This walk-through concerns a transposase of the IS30 family from the bacterium Porphyromonas somerae; the sequence used may be only one domain of it. Enzymes of this family move a piece of DNA from one place in a genome to another.

Target sequence: RHQLKHRKRYVGSGSRTLIPDRVSIHERPPEADGSTFGDFEMDTIISAKSRAVILTIVERYSGQMFACKMKKGKDPKEISKTVVQLLAHCKGKIRSITTDNGSEFINHKHITEKLGVKVYFADPYSSWQKGTIEYSNKLLRQYLKKNEDFKDITNKQVLNYVQKINSRPRIKRQYKTPMTVWLENNK

The site combines greasy and charged surface. Target residues Val84, Leu86, Ala88 and Leu159 come from helices and Cys68 from a strand, while Met179 and Leu183 form a second greasy area. Around them lie the target's lysines, among them Lys71, Lys81, Lys91, Lys93, Lys114 and Lys187, with His89 close by.

The binder is a 65-residue minibinder with three helices.

Starting binder sequence: MKKTPDELADEFAKKMKKAIAKFNDDDDDDDDEDELVEALASQFRASLNDAKDRELFSKFLKSFQ

A model of the two together, with the target as the first chain:
């Protein structure tokens, strides 16, 4: 909870799973603050009813979003492999990846090995440390409402929604779309 | 003559498959990768209606690692 600095017992829980070799967000370089290209956040969207899982990733400077519906739910090996696949086109252009302490991210060292970037873990109960992906996930959830529990949704459908999100002009980016800003900075 | 959205998406898919192949352990299932790559290519194809975006995407493809 962002306003209860002295009442930490009511802030939402992070995972109780030990994450081997966890790298704290406090070790993230101060310049990795999203003011320039290369800082990514990742998260999952989980259907309360069907337990279907969508991996989401956002590049903070552009707002460019990526996603994939997971075939094995929160399986950490599939999650880490999919992160590498979704970001393969950005290798060498990734400064940081930030995520929460979810057990699905326990295989983070695989991402570091393949992409050459550290994965930084937010403090427990500190969702505001990943504000860009929280906003992007909110937008995606509005499309997902049309599929009650998104159990049968395909990757193509998810990415069609993501394409719409990436094509929205953004006032704070001088009315450029996330896609345009991303392309301008990812060449 | 400039490349069409379909040509750019096809080029992206080919480059992406090569990039992902560098990360594979040899025993991983390839069908899921192809499905993911084709879905990403389709997303980018749908985003290439503007000639400026096609030009930017073409430059991105030239820099693709």
């Amino acid at each position: 909870r962002h306003q209860l600095k002295h009442r930490k017992r009511y802030v939402g829980s992070g995972s109780r799973t030990l994450i081997p070799d966890r790298v704290s967000i406090h070790e993230r370089p101060p310049e990795a603050d999203g003011s320039t290209f290369g800082d990514f956040e990742m998260d999952t969207i989980i259907s309360a009813k069907s337990r279907a899982v969508i991996l989401t990733i956002v590049e903070r400077y552009s707002g460019q979003m990526f996603a994939c519906k997971m075939k094995k739910g929160k399986d950490p090996k599939e999650i880490s492999k999919t992160v590498v696949q979704l970001l393969a086109h950005c290798k060498g252009k990734i400064r940081s990846i930030t995520t929460d302490n979810g057990s699905e991210f326990i295989n983070h060292k695989h991402i570091t090995e393949k992409l050459g970037v550290k994965v930084y873990f937010a403090d427990p109960y500190s969702s505001w440390q990943k504000g860009t992906i929280e906003y992007s996930n909110k937008l995606l959830r509005q499309y997902l409402k049309k599929n009650e529990d998104f159990k049968d949704i395909t990757n193509k459908q998810v990415l069609n929604y993501v394409q719409k999100i990436n094509s929205r002009p953004r006032i704070k980016r001088q009315y450029k779309t996330p896609m345009t800003v991303w392309l301008e900075n990812n060449k | 003559m400039k490349k069409t959205p379909d040509e750019l998406a096809d080029e992206f898919a080919k480059k992406m498959k090569k990039a992902i192949a560098k990360f594979n352990d040899d025993d991983d299932d390839d069908d899921d990768e192809d499905e993911l790559v084709e879905a990403l290519a389709s997303q980018f194809r749908a985003s290439l209606n503007d000639a400026k975006d096609r030009e930017l995407f073409s430059k991105f493809l030239k820099s693709f690692q």

In this design, helix 1 uses Phe23 to cover the target's Val84 and Ala88, helix 2 lays Leu36 and Leu40 over Leu86, and helix 3 sets Leu56 and Phe57 against Leu183. Acidic binder residues Asp32 and Glu35 form salt bridges with the target's Lys71. Every structure and every effect on binding described here comes from a prediction model, not from a laboratory test.

At each step, mutations are made to the working design, the best one so far, and kept only if the predicted binding improves.

## Step 1: Asp53Asn

Affinity of the binder for the target following Asp53Asn, with the working design as reference, is predicted to be maintained. Position 53 is on helix 3, where Asp53 hydrogen-bonds to the target's Thr180. Asn53 keeps that bond and also touches the target's Leu183. The likely reason for the small effect is that asparagine is almost the same size as aspartate and can still hydrogen-bond, so the negative charge seems to matter little here. The working design keeps Asp53.

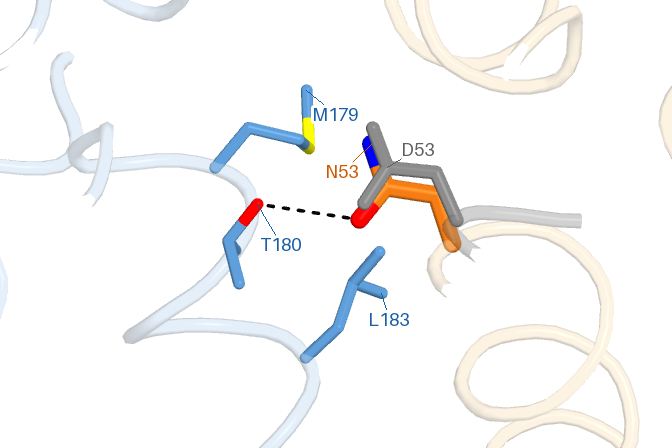
Asp53Asn near the target's Met179, Thr180 and Leu183, with the old side chain in gray, the new one in orange and target residues in blue. Dashes in these pictures mark polar contacts in a single prediction; the description keeps to bonds found in a majority of the models.

## Step 2: Phe23Leu/Phe57Asp/Lys59Gly

Per the model, Phe23Leu/Phe57Asp/Lys59Gly probably lowers affinity for the target, and by a large margin. On helix 1, Phe23 lies against the target's Val84, Ala88, Lys91 and Lys114; Leu23 reaches only Ala88 and Lys91, though the binder's backbone at 23 still hydrogen-bonds to Lys114. On helix 3, Phe57 loses its contact with the target's Leu183 when it becomes aspartate, and Gly59 has no side chain to reach toward Lys187. The whole binder also shifts on the target. A plausible reason is the loss of two aromatic rings from greasy contacts, but the three mutations cannot be told apart. None is kept.

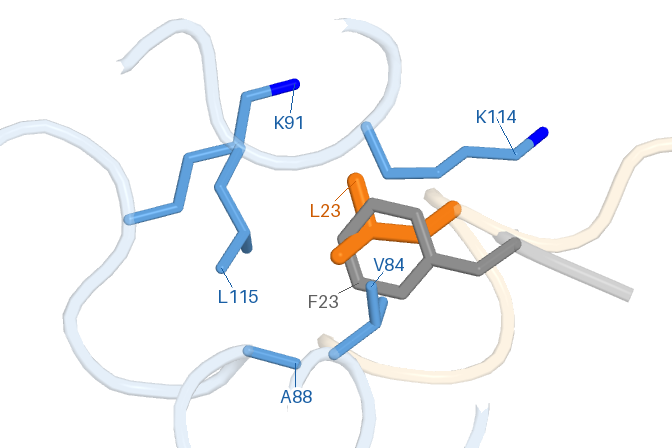
Phe23Leu beside the target's Val84, Ala88, Lys91, Lys114 and Leu115.

## Step 3: Asp28Glu/Leu40Lys

Predicted consequence of Asp28Glu/Leu40Lys: weakened binding. Asp28, in the loop after helix 1, rests against the target's Lys81, and Glu28 all but loses that contact. Leu40, in the middle of helix 2, sits between the target's Leu86 and Leu159, whereas Lys40 touches only Leu159. A charged lysine is probably a poor match for two leucines, although the pair of mutations leaves the blame shared. The working design stays as it is.

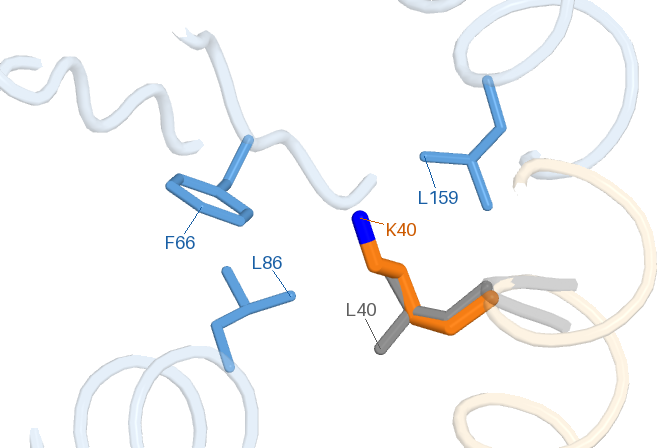
Leu40Lys near the target's Phe66, Leu86 and Leu159.

## Step 4: Phe44Tyr/Ser63Arg

Once Phe44Tyr/Ser63Arg is introduced, the interaction between this binder and the target is predicted to strengthen. Phe44, on helix 2, touches the target's Met179. Tyr44 keeps that contact, adds His89, and hydrogen-bonds to both His89 and Trp182. At the end of helix 3, Ser63 hydrogen-bonds to the target's Lys93 and touches Lys187. Arg63 still touches Lys187 and hydrogen-bonds to the backbone of Asn186 and Lys187, though its positive charge now lies near that of Lys93. The added hydrogen bonds may explain the gain, but the two mutations arrive together and neither can claim it alone. Both Tyr44 and Arg63 join the working design.

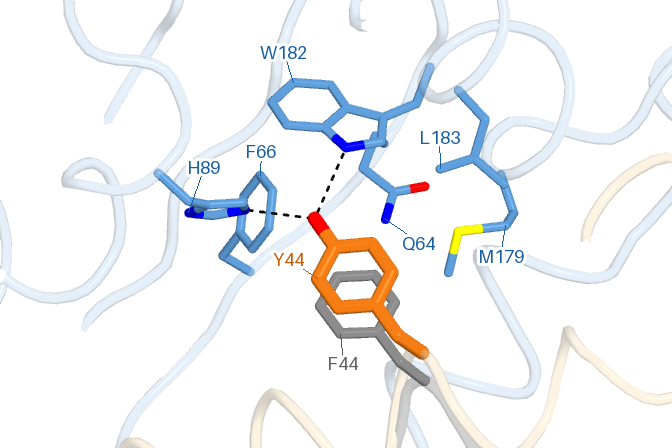
Phe44Tyr among the target's Gln64, Phe66, His89, Met179, Trp182 and Leu183.

## Step 5: Lys59Gln

The complex between the target and the Lys59Gln variant is predicted to bind as tightly as the working design. Lys59, on helix 3, lies along the target's Lys187, and Gln59 makes the same contact without a charge. It seems that a positive charge at this position neither helps nor hurts much. Lys59 stays.

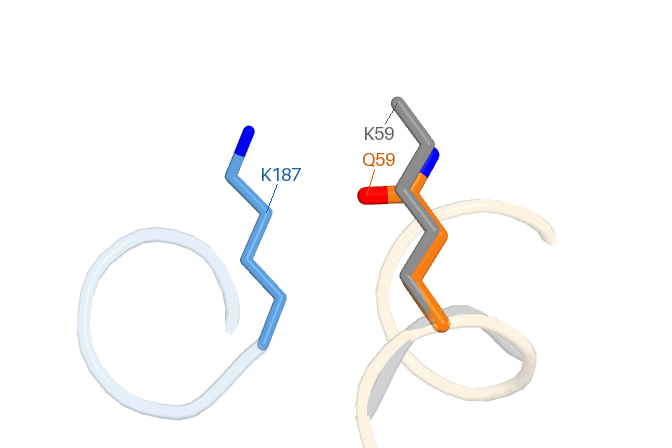
Lys59Gln beside the target's Lys187.

## Step 6: Met16His/Glu33Tyr

Here's my read on Met16His/Glu33Tyr: probably a loss in affinity, and a large one. Met16, on helix 1, covers the target's Ala88 and His89, while Glu33, near the start of helix 2, has only a marginal contact with Gln85. With both changed, the model can no longer place the binder with confidence, so there are no new contacts to interpret. Histidine is more polar than methionine and may suit the Ala88 surface less well, but the contacts cannot say which mutation does the damage. Neither is kept.

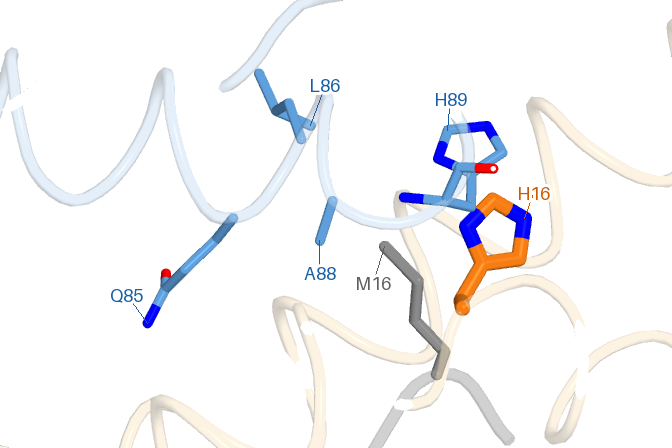
Met16His, with the variant laid onto the earlier design's pose, near the target's Gln85, Leu86, Ala88 and His89.

## Step 7: Phe12Leu/Ile20Trp

Affinity of the binder for the target following Phe12Leu/Ile20Trp, with the working design as reference, is predicted to decrease sharply. Both positions are on helix 1. Phe12 lies against the target's His89, and Leu12 has no lasting contact there. Ile20 touches the target's Gln85; Trp20 still does, and its side chain gains a hydrogen bond to the backbone of Gln85. Elsewhere, Met16 loses Ala88 and Leu36 loses Leu86. Losing an aromatic ring beside His89 may contribute, but the contacts do not fully explain so large a drop. Phe12 and Ile20 remain.

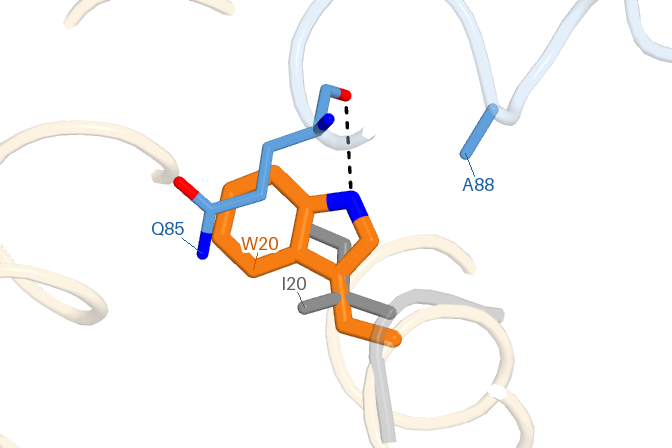
Ile20Trp near the target's Gln85 and Ala88.

## Step 8: Ala39Tyr

Per the model, Ala39Tyr probably does not alter affinity for the target. Ala39, on helix 2, just grazes the target's Asn155 and Leu159. Tyr39 reaches much further: it touches Ala67, Leu86 and Leu159, and its side chain hydrogen-bonds to the backbone of Ala67. Its neighbor Gln43 also moves, trading the target's Gln163 for Phe66 and a hydrogen bond to the backbone of Met65. The contacts do not show why these additions bring no benefit, which is a useful reminder that more contact does not guarantee tighter predicted binding. Ala39 stays.

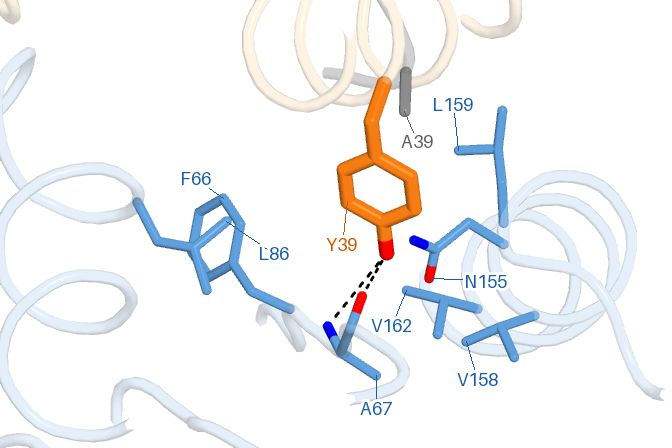
Ala39Tyr among the target's Phe66, Ala67, Leu86, Asn155, Val158, Leu159 and Val162.

## Step 9: Asp25Tyr

Predicted consequence of Asp25Tyr: strengthened binding. Position 25 is in the loop after helix 1, where Asp25 makes only a glancing contact with the target's Lys114. Tyr25 settles against the target's Lys81, Val84 and His110, and hydrogen-bonds to His110. A likely reason is that tyrosine offers both an aromatic ring and a polar hydroxyl, where aspartate does little. Because this mutation is made alone, the gain belongs to it. Tyr25 joins the working design.

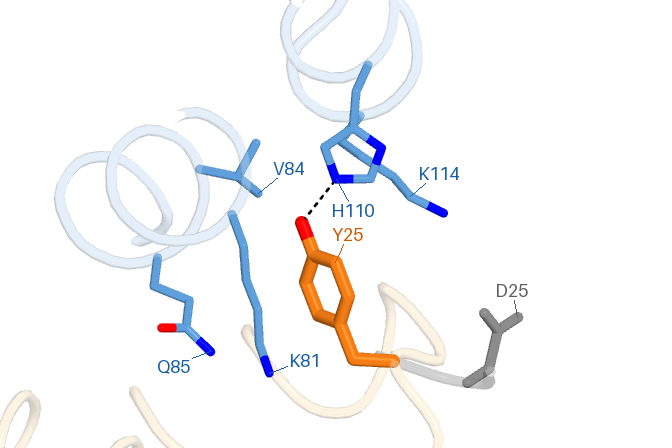
Asp25Tyr, with the old binder laid onto the new pose, near the target's Lys81, Val84, Gln85, His110 and Lys114.

## Step 10: Glu33Met/Lys59Gln/Phe60Met

Once Glu33Met/Lys59Gln/Phe60Met is introduced, the interaction between this binder and the target is predicted to weaken greatly. Phe60, on helix 3, rests against the target's His89 and Asn186; Lys59 touches Lys187, and Glu33 is at the edge of Gln85. For the variant, the model gives no trustworthy placement, so its contacts cannot be read. Lys59Gln is harmless by itself in step 5, which points suspicion toward the other two, perhaps to the loss of an aromatic ring at 60. All three mutations are dropped.

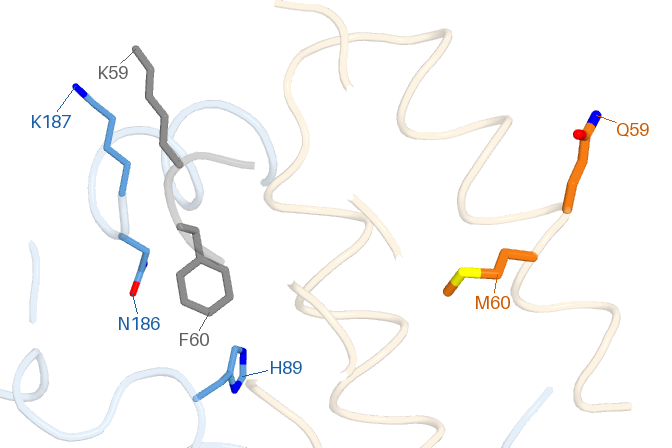
Phe60Met and Lys59Gln, with the variant laid onto the earlier design's pose, near the target's His89, Asn186 and Lys187.

## Step 11: Ser47His

The complex between the target and the Ser47His variant is predicted to bind as tightly as the working design. Ser47, on helix 2, touches the target's Met179. His47 keeps that contact and spreads onto Gln163, Asn166 and Ser167. As with Ala39Tyr, a larger side chain finds more neighbors without a predicted gain, and the contacts do not say why. Ser47 stays.

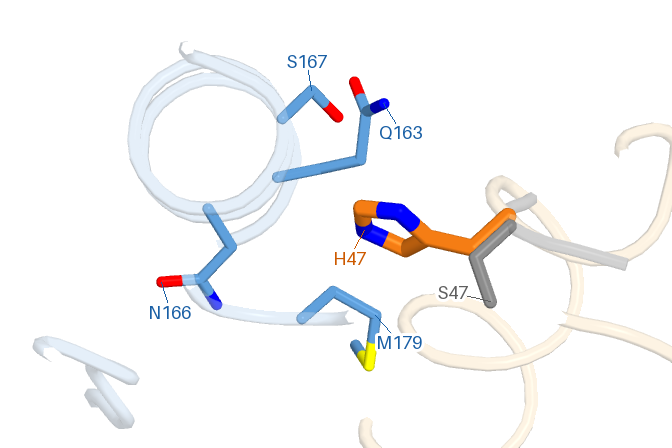
Ser47His among the target's Gln163, Asn166, Ser167 and Met179.

## Step 12: Glu35Met/Gln43Leu/Tyr44Leu

Here's my read on Glu35Met/Gln43Leu/Tyr44Leu: probably a loss in affinity, again a large one. All three are on helix 2. Met35 gives up the salt bridge that Glu35 makes with the target's Lys71. Leu43 exchanges the target's Gln163 for Leu159. Leu44 still touches Met179 but loses His89 and Leu183, along with the hydrogen bonds to His89 and Trp182. The likely cause is lost polar and charged pairing, though its share at each position is unknown. The working design is unchanged.

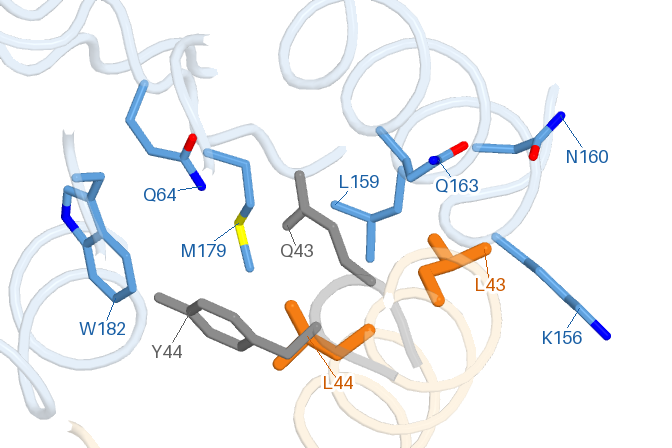
Gln43Leu and Tyr44Leu near the target's Gln64, Lys156, Leu159, Asn160, Gln163, Met179 and Trp182.

## Step 13: Phe23Trp/Glu33Pro/Tyr44His

Affinity of the binder for the target following Phe23Trp/Glu33Pro/Tyr44His, with the working design as reference, is predicted to decrease by a wide margin. Trp23 keeps the target's Ala88, Lys91 and Lys114, including the backbone hydrogen bond to Lys114, but misses Val84. Pro33 has the same faint contact with Gln85 as Glu33. His44 touches only Met179, without Tyr44's hydrogen bonds to His89 and Trp182. Asp32 also loses its salt bridge with the target's Lys71. The lost polar pairing may matter, but the three mutations cannot be separated. None is kept.

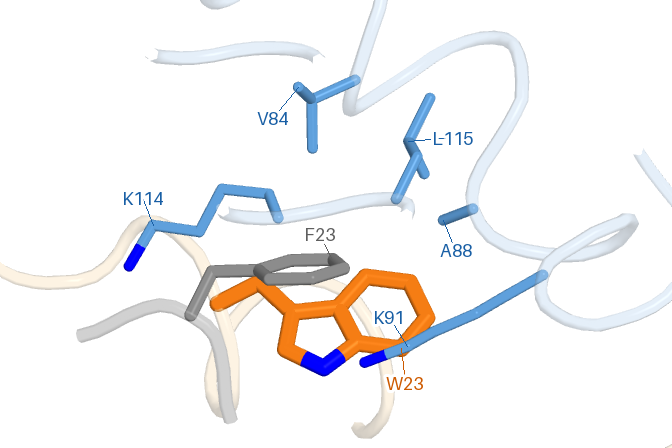
Phe23Trp beside the target's Val84, Ala88, Lys91, Lys114 and Leu115.

## Step 14: Leu56Val

Per the model, Leu56Val probably lowers affinity for the target. Leu56, on helix 3, spans the target's Leu183, Glu184 and Lys187, and Val56 reaches only Leu183. Nearby, Asp53 loses its contacts with the target's Thr180 and Leu183, and Lys59 no longer touches Lys187. Valine is shorter than leucine and probably cannot cover the same surface. As a single mutation, it carries the loss alone, and Leu56 stays.

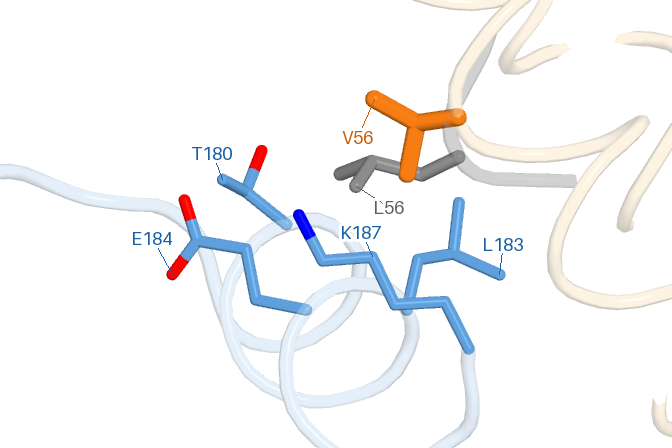
Leu56Val near the target's Thr180, Leu183, Glu184 and Lys187.

## Step 15: Phe57Tyr

Predicted consequence of Phe57Tyr: greatly weakened binding. Phe57, on helix 3, lies against the target's Leu183, and Tyr57 hardly reaches it. The mutation adds a single hydroxyl, and that polar group is probably unwelcome beside a leucine. The size of the drop is more than this one contact explains. Phe57 stays.

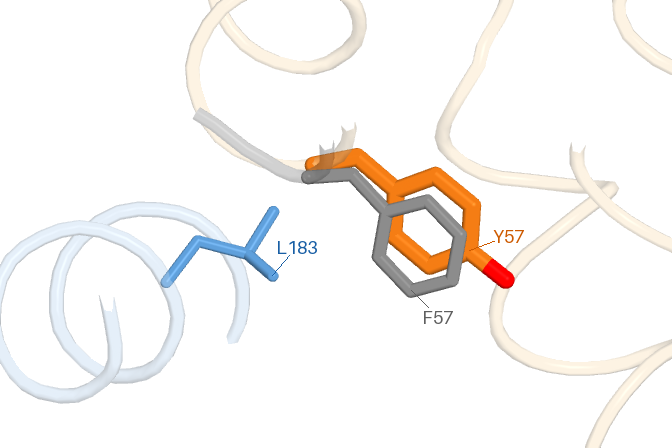
Phe57Tyr beside the target's Leu183.

## Step 16: Glu33Met/Phe60Met

Once Glu33Met/Phe60Met is introduced, the interaction between this binder and the target is predicted to weaken greatly. This is step 10 without Lys59Gln, and again the model cannot place the binder reliably. Lys59Gln is therefore not needed for the collapse. Phe60 normally covers the target's His89 and Asn186, so losing its ring is a reasonable suspect, but Glu33Met is present both times and cannot be cleared. Neither mutation is kept.

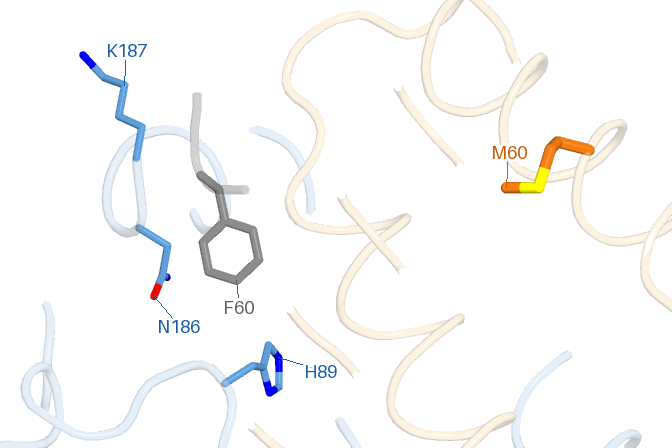
Phe60Met, with the variant laid onto the earlier design's pose, near the target's His89, Asn186 and Lys187.

## Step 17: Asp32Phe/Gln43Met/Asp53Asn

The complex between the target and the Asp32Phe/Gln43Met/Asp53Asn variant is predicted to bind more tightly than the working design. At the start of helix 2, Phe32 gives up Asp32's salt bridge with the target's Lys71 but still touches that lysine and adds Cys68; the binder's Asp29 now forms a salt bridge with Lys71. Met43 extends from the target's Gln163 to Phe66, Leu159 and Met179. Asn53 keeps the hydrogen bond to Thr180 and the contact with Leu183. Extra greasy contact from Phe32 and Met43 may drive the gain, but it is not isolated to either. Asp53Asn makes no real difference alone in step 1, in an earlier background. All three mutations are carried forward.

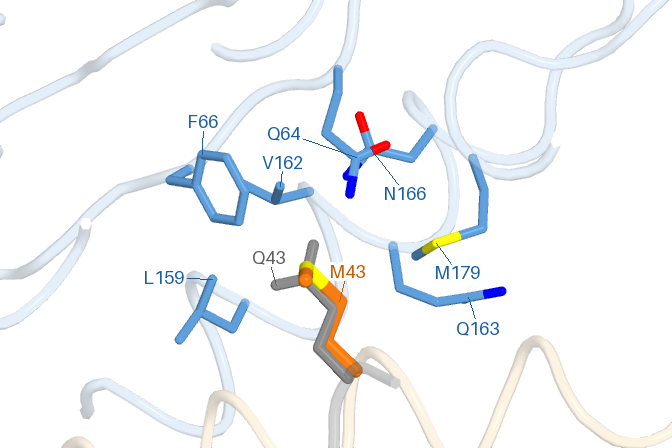
Gln43Met among the target's Gln64, Phe66, Leu159, Val162, Gln163, Asn166 and Met179.

## The final design

The working design after step 17 is the overall best. It differs from the start by Asp25Tyr, Asp32Phe, Gln43Met, Phe44Tyr, Asp53Asn and Ser63Arg, and is predicted to bind far better than the starting design.

Final binder sequence: MKKTPDELADEFAKKMKKAIAKFNYDDDDDDFEDELVEALASMYRASLNDAKNRELFSKFLKRFQ

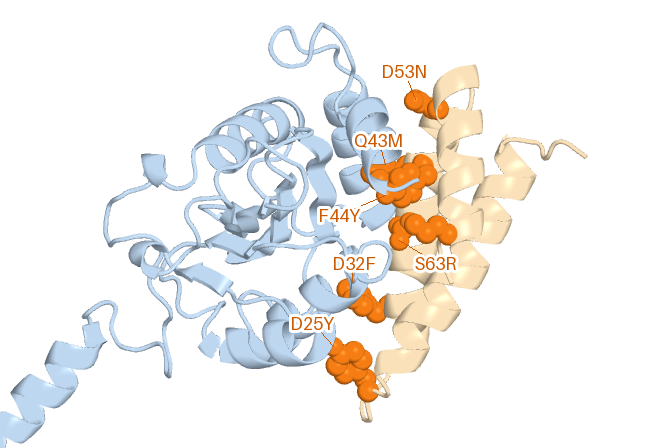
The whole final complex, with the target in pale blue, the binder in pale orange and the side chains that differ from the start as orange spheres.

## What this target wants from a binder

The predictions favor a greasy core with well-placed polar contacts around it. On helix 3, the target's Leu183 wants a plain phenylalanine at 57, where even tyrosine is costly, and a leucine at 56 rather than the shorter valine. Phenylalanines at 12, 23 and 60 also look worth keeping, as do Met16 and Leu40, but their replacements are tested only alongside other mutations.

Tyrosine suits position 25, where it meets the target's His110; this is the clearest single gain. Tyrosine at 44, near His89 and Trp182, arrives in a favorable pair, and the sets that replace it with leucine or histidine do badly. Phe32 and Met43 also come with a gain, but as part of a group. Leucine at 43 appears only in a losing set, so methionine's success should not be stretched to every greasy side chain.

Among the target's lysines, acidic side chains have a natural role: in the final model, Asp27 pairs with Lys81 and Asp29 with Lys71. Arg63 shows that a positive charge can be tolerated near Lys93 when the side chain also finds backbone to hydrogen-bond.

Positions 39, 47 and 59 are more forgiving: Ala39Tyr, Ser47His and Lys59Gln each leave predicted affinity level. What the predictions advise against is putting polar groups against Leu183, trimming the side chains that cover it, and assuming that a bigger side chain with more contacts must bind better. Glu33 deserves caution too, since every set that changes it fares much worse, though never on its own evidence.